# Minibinder variants against a bacterial oxidoreductase

The target is a bacterial SDR family NAD(P)-dependent oxidoreductase.

Target sequence: MACKHAVEGLTKSAALETAAFNIRVNAVAPGPIQIEMLDRITGSESGKAAMLATVPLKRAGMPEEIADAIIFVASEKASFMTGEVLRVNGGRTAA

Starting binder sequence: SHSHRLILIARKKPKNGKPGPIAVVLVISDEDQEEGLRRIRAAVEALRKKKPEIEYHFFHLFV

A model of the two together, with the target as the first chain:
Amino acid sequence: MACKHAVEGLTKSAALETAAFNIRVNAVAPGPIQIEMLDRITGSESGKAAMLATVPLKRAGMPEEIADAIIFVASEKASFMTGEVLRVNGGRTAA
Amino acid sequence: SHSHRLILIARKKPKNGKPGPIAVVLVISDEDQEEGLRRIRAAVEALRKKKPEIEYHFFHLFV
Repeated sequence: MACKHAVEGLTKSAALETAAFNIRVNAVAPGPIQIEMLDRITGSESGKAAMLATVPLKRAGMPEEIADAIIFVASEKASFMTGEVLRVNGGRTAA
Repeated sequence: SHSHRLILIARKKPKNGKPGPIAVVLVISDEDQEEGLRRIRAAVEALRKKKPEIEYHFFHLFV
């Protein structure tokens, strides 16, 4: 469906429209996140293992790792980044 | 179809009486609606703990 592409398109369009005002627009797309409820949602260790088999780093990310990515793209260290989608998913989408 | 997407607008506190630069960060998920929302909420909670001095604005988009 086009919903995922619409948000990526929104990111690019907003970045182009706001650049003249020194406003940057980027997106962060997380993969699986380690939270207490993750084990309950997957229903078993085998369910968790199956989900994580698609993640080359062989683990869920910590919420803090996603937060650090958000902080980076919002910071002056990313001052030349706009219109980008940063995927933070342990390599899940590299293949 | 529809999915939940979160728009996070982060603005640094003013410095020397001047407004700080604006960076808009969208947090999106390529998973189903419920799992995507869980990932976004977890990331936002961690963000609030790490940078509580930053003013955050959240918007949910249904597309």

Every structure and every statement about binding here comes from computation, with no experimental measurement behind it.

## Design 1: S3V

Binder S3, on the first strand, only grazes target C3. Changing it to valine is predicted to be harmless, though it brings no gain. The branched side chain does settle against C3, but that small nonpolar contact apparently counts for little, and the starting binder remains the running best.

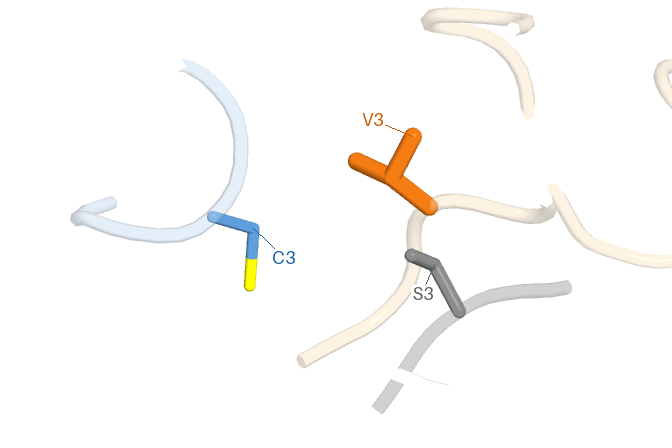
S3V beside target C3, with the old side chain in gray, the new one in orange and target residues in blue. Here and below, any dashes link polar atoms that lie close in one sampled model; some don't hold up in repeat predictions, and the text doesn't count them.

## Design 2: R5V

Further along the same strand, R5V replaces an arginine that hydrogen bonds to the backbone of target C3 and lies against target V7. Predicted affinity rises sharply, making this the running best.

The valine itself hardly reaches V7, but the whole binder shifts. Binder K12 gains a salt bridge to target E76, binder Q33 a hydrogen bond to the backbone of target I33, and binder E35 a contact with target I35. Meanwhile, binder R38 leaves I35, and binder R39 loses its hydrogen bonds to the backbone of target P30 and G31. The long arginine may have been holding the binder in a less favorable position.

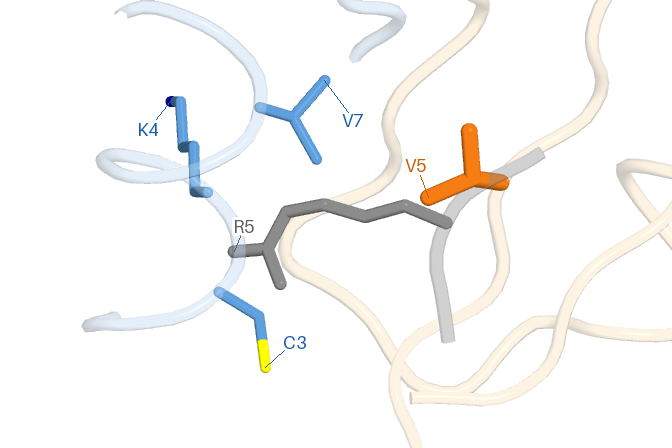
R5V with target C3, K4 and V7.

## Design 3: S3V

S3V now comes on top of R5V, where the serine already rests against target C3. This design underperforms in silico, so the serine stays. Valine touches both C3 and K4 of the target, and the binder's helix rearranges its contacts: Q33 and I40 lose target I33, R39 moves from target P63 to I33, and A42 and L47 pick up target P63 and I70, respectively. Since the same change was neutral before, the cost probably lies in this resettling.

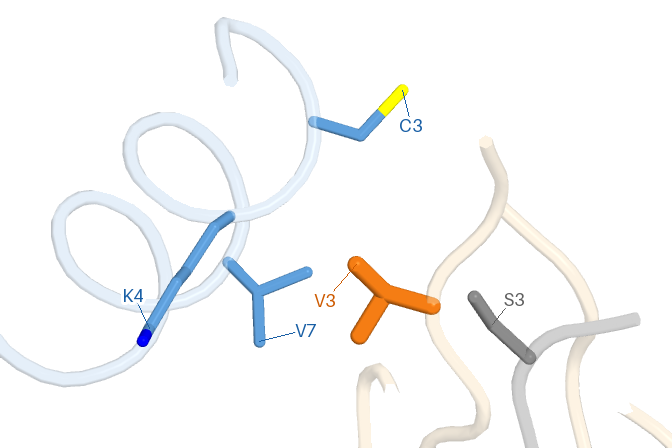
S3V with target C3, K4 and V7.

## Design 4: V24Q

Binder V24 sits on the second strand, pairing its backbone with target R24 and N26 and leaning on target V25. Glutamine here is expected to hurt badly, and the change is dropped. All the same contacts survive, so they do not explain the loss. One possibility is that valine, being β-branched and nonpolar, supports the paired strand better than a flexible, polar side chain.

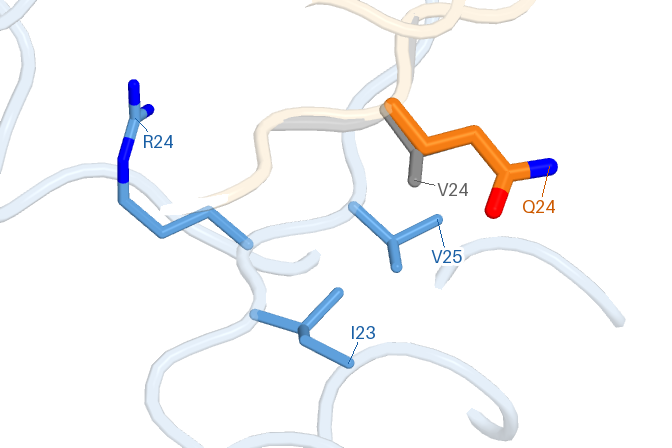
V24Q with target I23, R24 and V25.

## Design 5: S29V and A43E

Binder S29, on the second strand, has no stable partner, while A43, on the binder's helix, touches target P63 and E64. With S29V and A43E together, the design outperforms the running best in silico by a wide margin, and both changes are carried forward.

V29 now lies against target P30, a plausible gain in nonpolar packing. E43 keeps the alanine's partners but puts its negative charge near that of target E64. The valine's chemistry looks more favorable, yet this design cannot separate the two contributions.

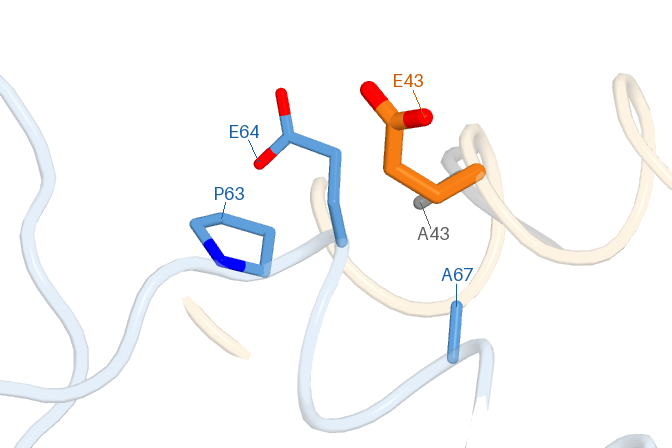
A43E with target P63, E64 and A67.

## Design 6: S1H and L26F

S1H alters the binder's N-terminal residue, which brushes target M1 and C3. L26F alters a second-strand leucine that contacts target V7 and A27 and pairs with the backbone of target N26 and V28. Predicted affinity holds steady, and neither change is kept.

H1 only skims C3. F26 retains the leucine's contacts and adds target L10, T11 and V25. Elsewhere, binder I22 gains a backbone hydrogen bond with target N22, while binder V25 loses target V73. There seems to be room for a ring, but little reward for filling it.

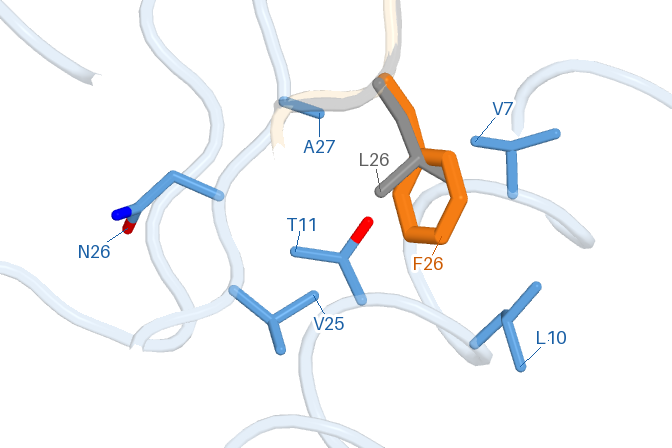
L26F with target V7, L10, T11, V25, N26 and A27.

## Design 7: G36A

G36A adds a methyl group to the binder's helix, where glycine scarcely meets target I33 and I35. The change is predicted to be harmless, and the running best stands. Alanine contacts both isoleucines and binder V5 closes on target V7, but binder I40 loses I33, so the gains and the loss may cancel.

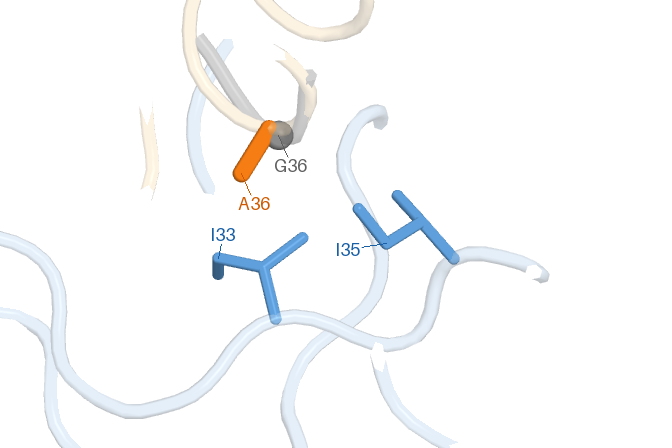
G36A with target I33 and I35.

## Design 8: V27L and V29W

Two valines on the binder's second strand grow larger: V27, which touches target P30 and I70, becomes leucine, and V29, which also touches P30, becomes tryptophan. Predicted affinity falls steeply, and both valines stay.

L27 keeps P30 but trades I70 for target V28. W29 spans target P30 and I33, while binder I40 loses I33. New contacts from binder V25 to target I70 and binder I28 to target A27 do not compensate. Crowding around P30 is a reasonable inference, though either change could be responsible.

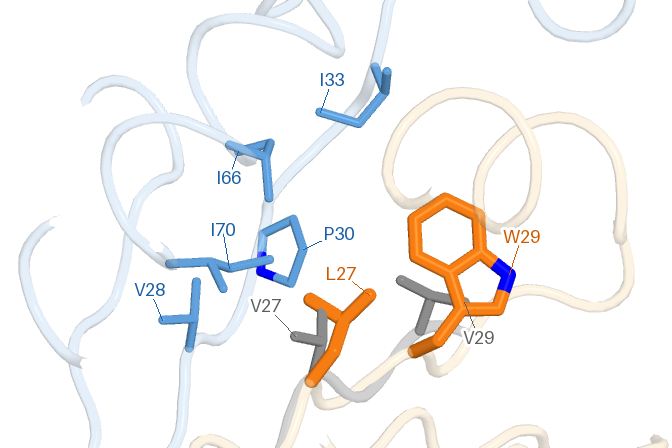
V27L and V29W with target V28, P30, I33, I66 and I70.

## Design 9: E43K

On the binder's helix, E43 lies against target P63 and E64, close to the latter's negative charge. Reversing the charge with lysine is expected neither to help nor to hurt, so E43 remains. K43 touches the same two residues without the like-charge pairing, which suggests that any repulsion was costing little.

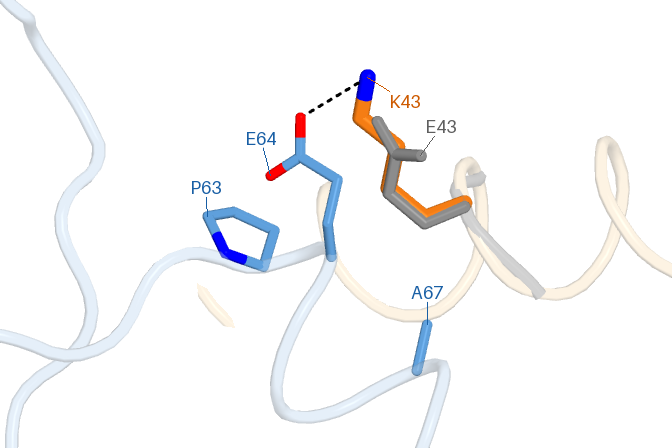
E43K with target P63, E64 and A67.

## Design 10: E43I

The same glutamate, beside target P63 and E64, now becomes a nonpolar isoleucine. The design runs level with the running best in silico and is set aside.

I43 contacts target I66 instead. Binder L8 and V25 reach target I70, and binder R39 hydrogen bonds to the backbone of target I33. In exchange, the binder loses K12's salt bridge to target E76, I22's backbone bond to target R24 and V29's contact with target P30. This looks like a different fit of similar quality.

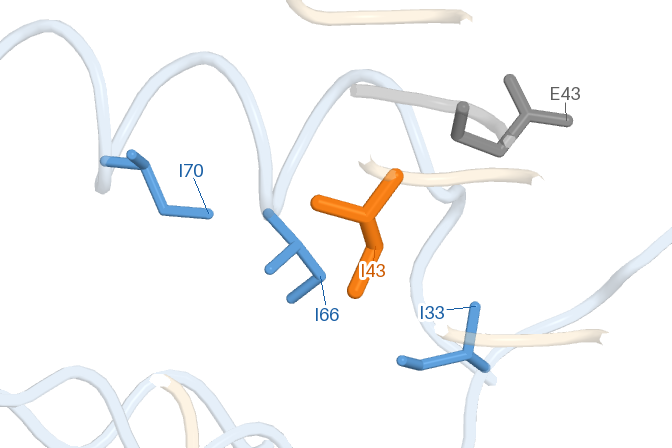
E43I with target I33, I66 and I70, the old binder superimposed on the new pose.

## Design 11: R48L

Binder R48, late in the helix, makes no lasting contact with the target. Replacing it with leucine is predicted to be helpful, and this design becomes the running best. L48 rests on target I71, while binder V5 and V25 gain contacts with target V7 and I70, respectively. Leucine suits both a helix and a hydrophobic partner, so it probably extends the nonpolar contact between the binder's helix and the target's.

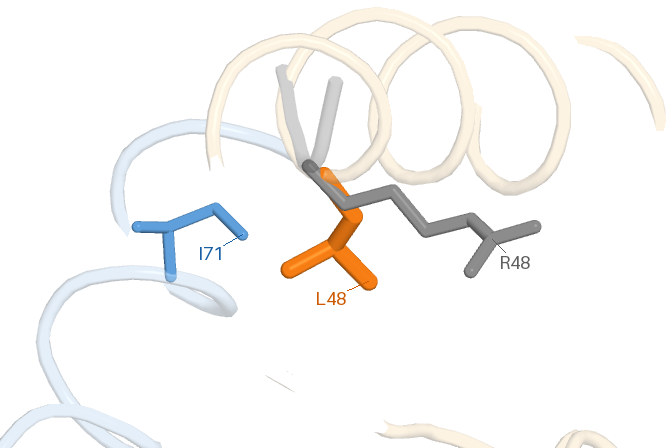
R48L with target I71.

## Design 12: K12E

K12E reverses the charge of the first-strand lysine that forms a salt bridge with target E76. Predicted affinity is essentially unchanged, and the lysine is retained. E12 finds no regular partner, so the bridge appears dispensable, as is common for ion pairs that compete with water.

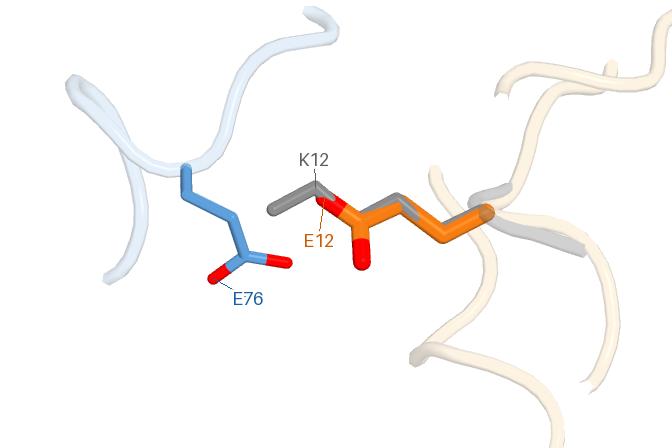
K12E with target E76.

## Design 13: E43K

With L48 in place, binder E43 still touches target P63 and E64, and it again becomes lysine. The swap is predicted to be harmless but is not carried forward. This time K43 keeps both contacts and also forms a salt bridge with E64. Even turning a like-charge pair into an attractive one brings no evident gain, suggesting that charge matters little here.

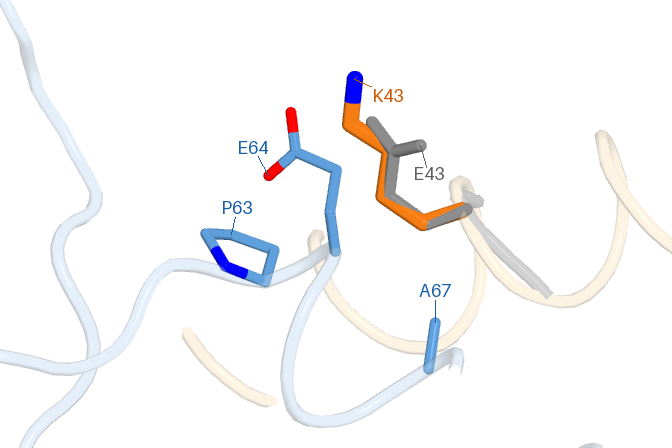
E43K with target P63, E64 and A67.

## Design 14: V27R and K51M

V27R puts arginine where the binder's second strand meets target P30 and I70, and K51M replaces a loop lysine that just brushes target I71. The pair is predicted to be very harmful and is discarded.

R27 keeps only P30, and M51 has no consistent contact. Binder I28 loses its backbone bond to target V28, binder V29 leaves P30, and binder I40 leaves target I33. Binder E35 gains a hydrogen bond to the backbone of target M37 but approaches the like charge of target E36. A long, charged residue in a nonpolar site is the likelier cause, although V27R is not tested alone.

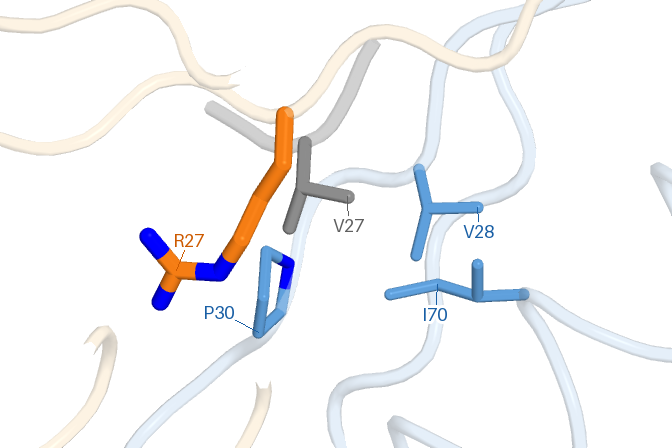
V27R with target V28, P30 and I70.

## Design 15: I40V

I40V trims one carbon from a binder helix residue that nestles among target I33, P63 and I66. Predicted affinity stays about where it was, and the running best keeps isoleucine. Valine reaches all three partners, so the smaller branched side chain seems sufficient for this patch.

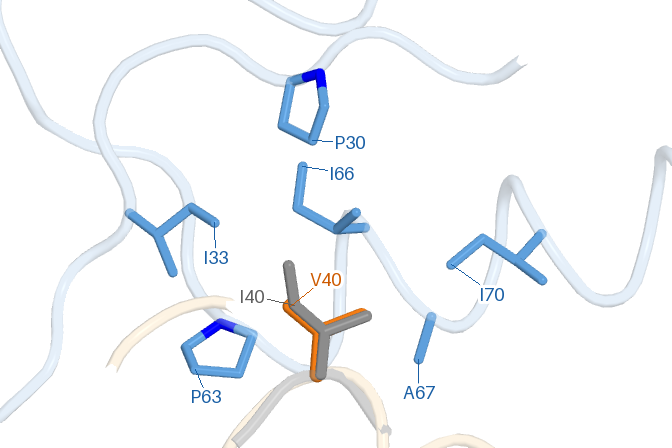
I40V with target P30, I33, P63, I66, A67 and I70.

## Design 16: P21R

Binder P21, in the loop before the second strand, makes only glancing contact with target N22 and E76. Arginine here is expected to make little difference and is not adopted. R21 lies against target N22 and R24 and hydrogen bonds to N22 and the backbone of target S79. The nearby positive charge of R24, or the loss of proline's rigidity, may offset those bonds.

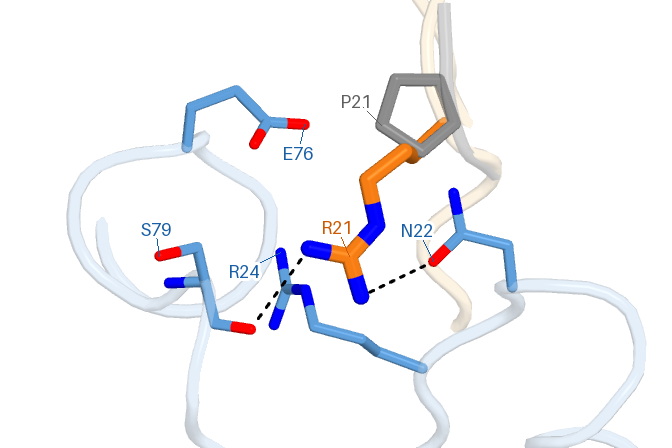
P21R with target N22, R24, E76 and S79.

## Design 17: L26H

Binder L26 touches target A27 and pairs with the backbone of target N26 and V28. With histidine in its place, the design performs about as well in silico, and leucine stays. H26 preserves those interactions and adds packing and a hydrogen bond with target T11, while binder V25 loses target V73. As with phenylalanine, the strand pairing survives, and it may matter more than the side chain.

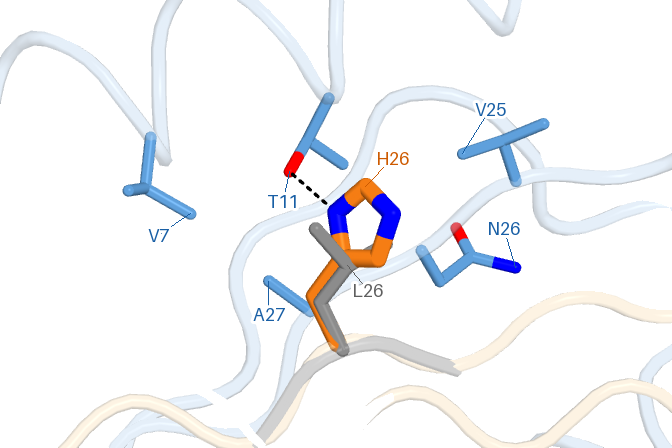
L26H with target V7, T11, V25, N26 and A27.

## Design 18: A23S and L47K

A23S adds a hydroxyl to a second-strand residue touching target A74, and L47K puts a charge on a helix residue touching target A67 and I71. Together they are predicted to be harmless, leaving the running best as it is.

Both new residues keep the old contacts. S23 adds hydrogen bonds to target R24 and the backbone of A74, K47 forms a salt bridge with target D68, and binder S1 bonds to the backbone of target M1. These polar interactions may only repay the cost of shedding water.

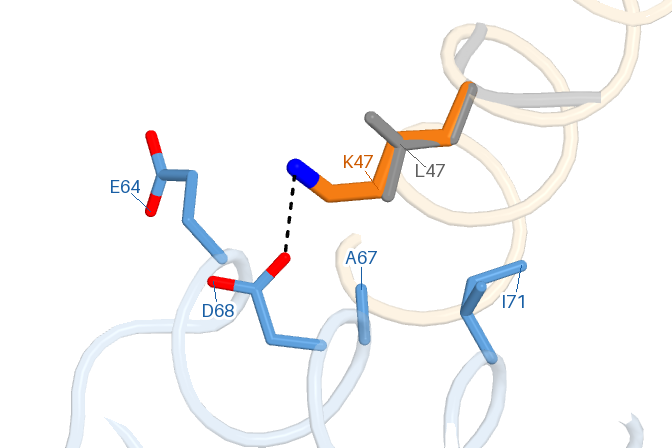
L47K with target E64, A67, D68 and I71.

## The overall best design

Design 11 is the best overall. It carries R5V, S29V, A43E and R48L, and it far outperforms the starting binder in silico, with a confidently predicted interface.

Final binder sequence: SHSHVLILIARKKPKNGKPGPIAVVLVIVDEDQEEGLRRIRAEVEALLKKKPEIEYHFFHLFV

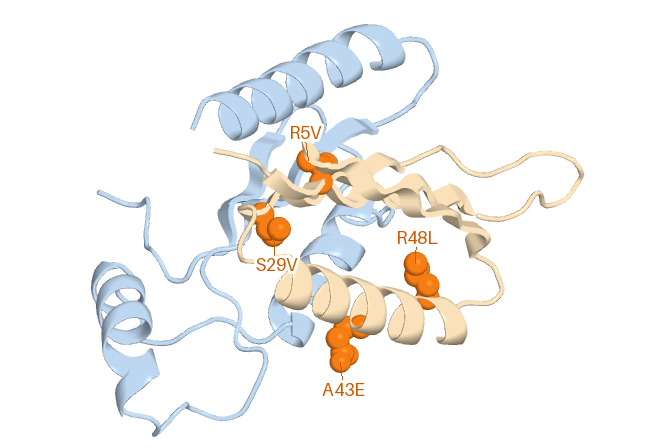
The whole final complex, with the target in pale blue, the binder in pale orange and side chains that differ from the start as orange spheres.

## What this target wants from a binder

The predictions favor a strand that pairs with the target's own, backed by a helix with a nonpolar face. Binder I22, V24, L26 and I28 make the backbone hydrogen bonds to target R24, N26 and V28. Valine is strongly preferred to glutamine at binder position 24, whereas position 26 accepts leucine, phenylalanine or histidine. Around target P30 and I70, the models favor compact nonpolar residues, with valine at binder positions 27 and 29. Bulk or charge there is best avoided, though that evidence comes from paired changes.

On the binder's helix, I40, V44, L47 and L48 cover target I33, P63, I66, A67, I70 and I71. Leucine is favored over arginine at position 48, and either isoleucine or valine serves at 40. Position 43 takes glutamate, lysine or isoleucine about equally well.

On the first strand, the predictions much prefer valine to arginine at position 5 and, with that valine present, serine to valine at position 3, probably through their effects on how the binder sits. Extra salt bridges and side-chain hydrogen bonds do little by themselves for predicted affinity, which appears to rest mainly on strand pairing and well-fitted hydrophobic side chains.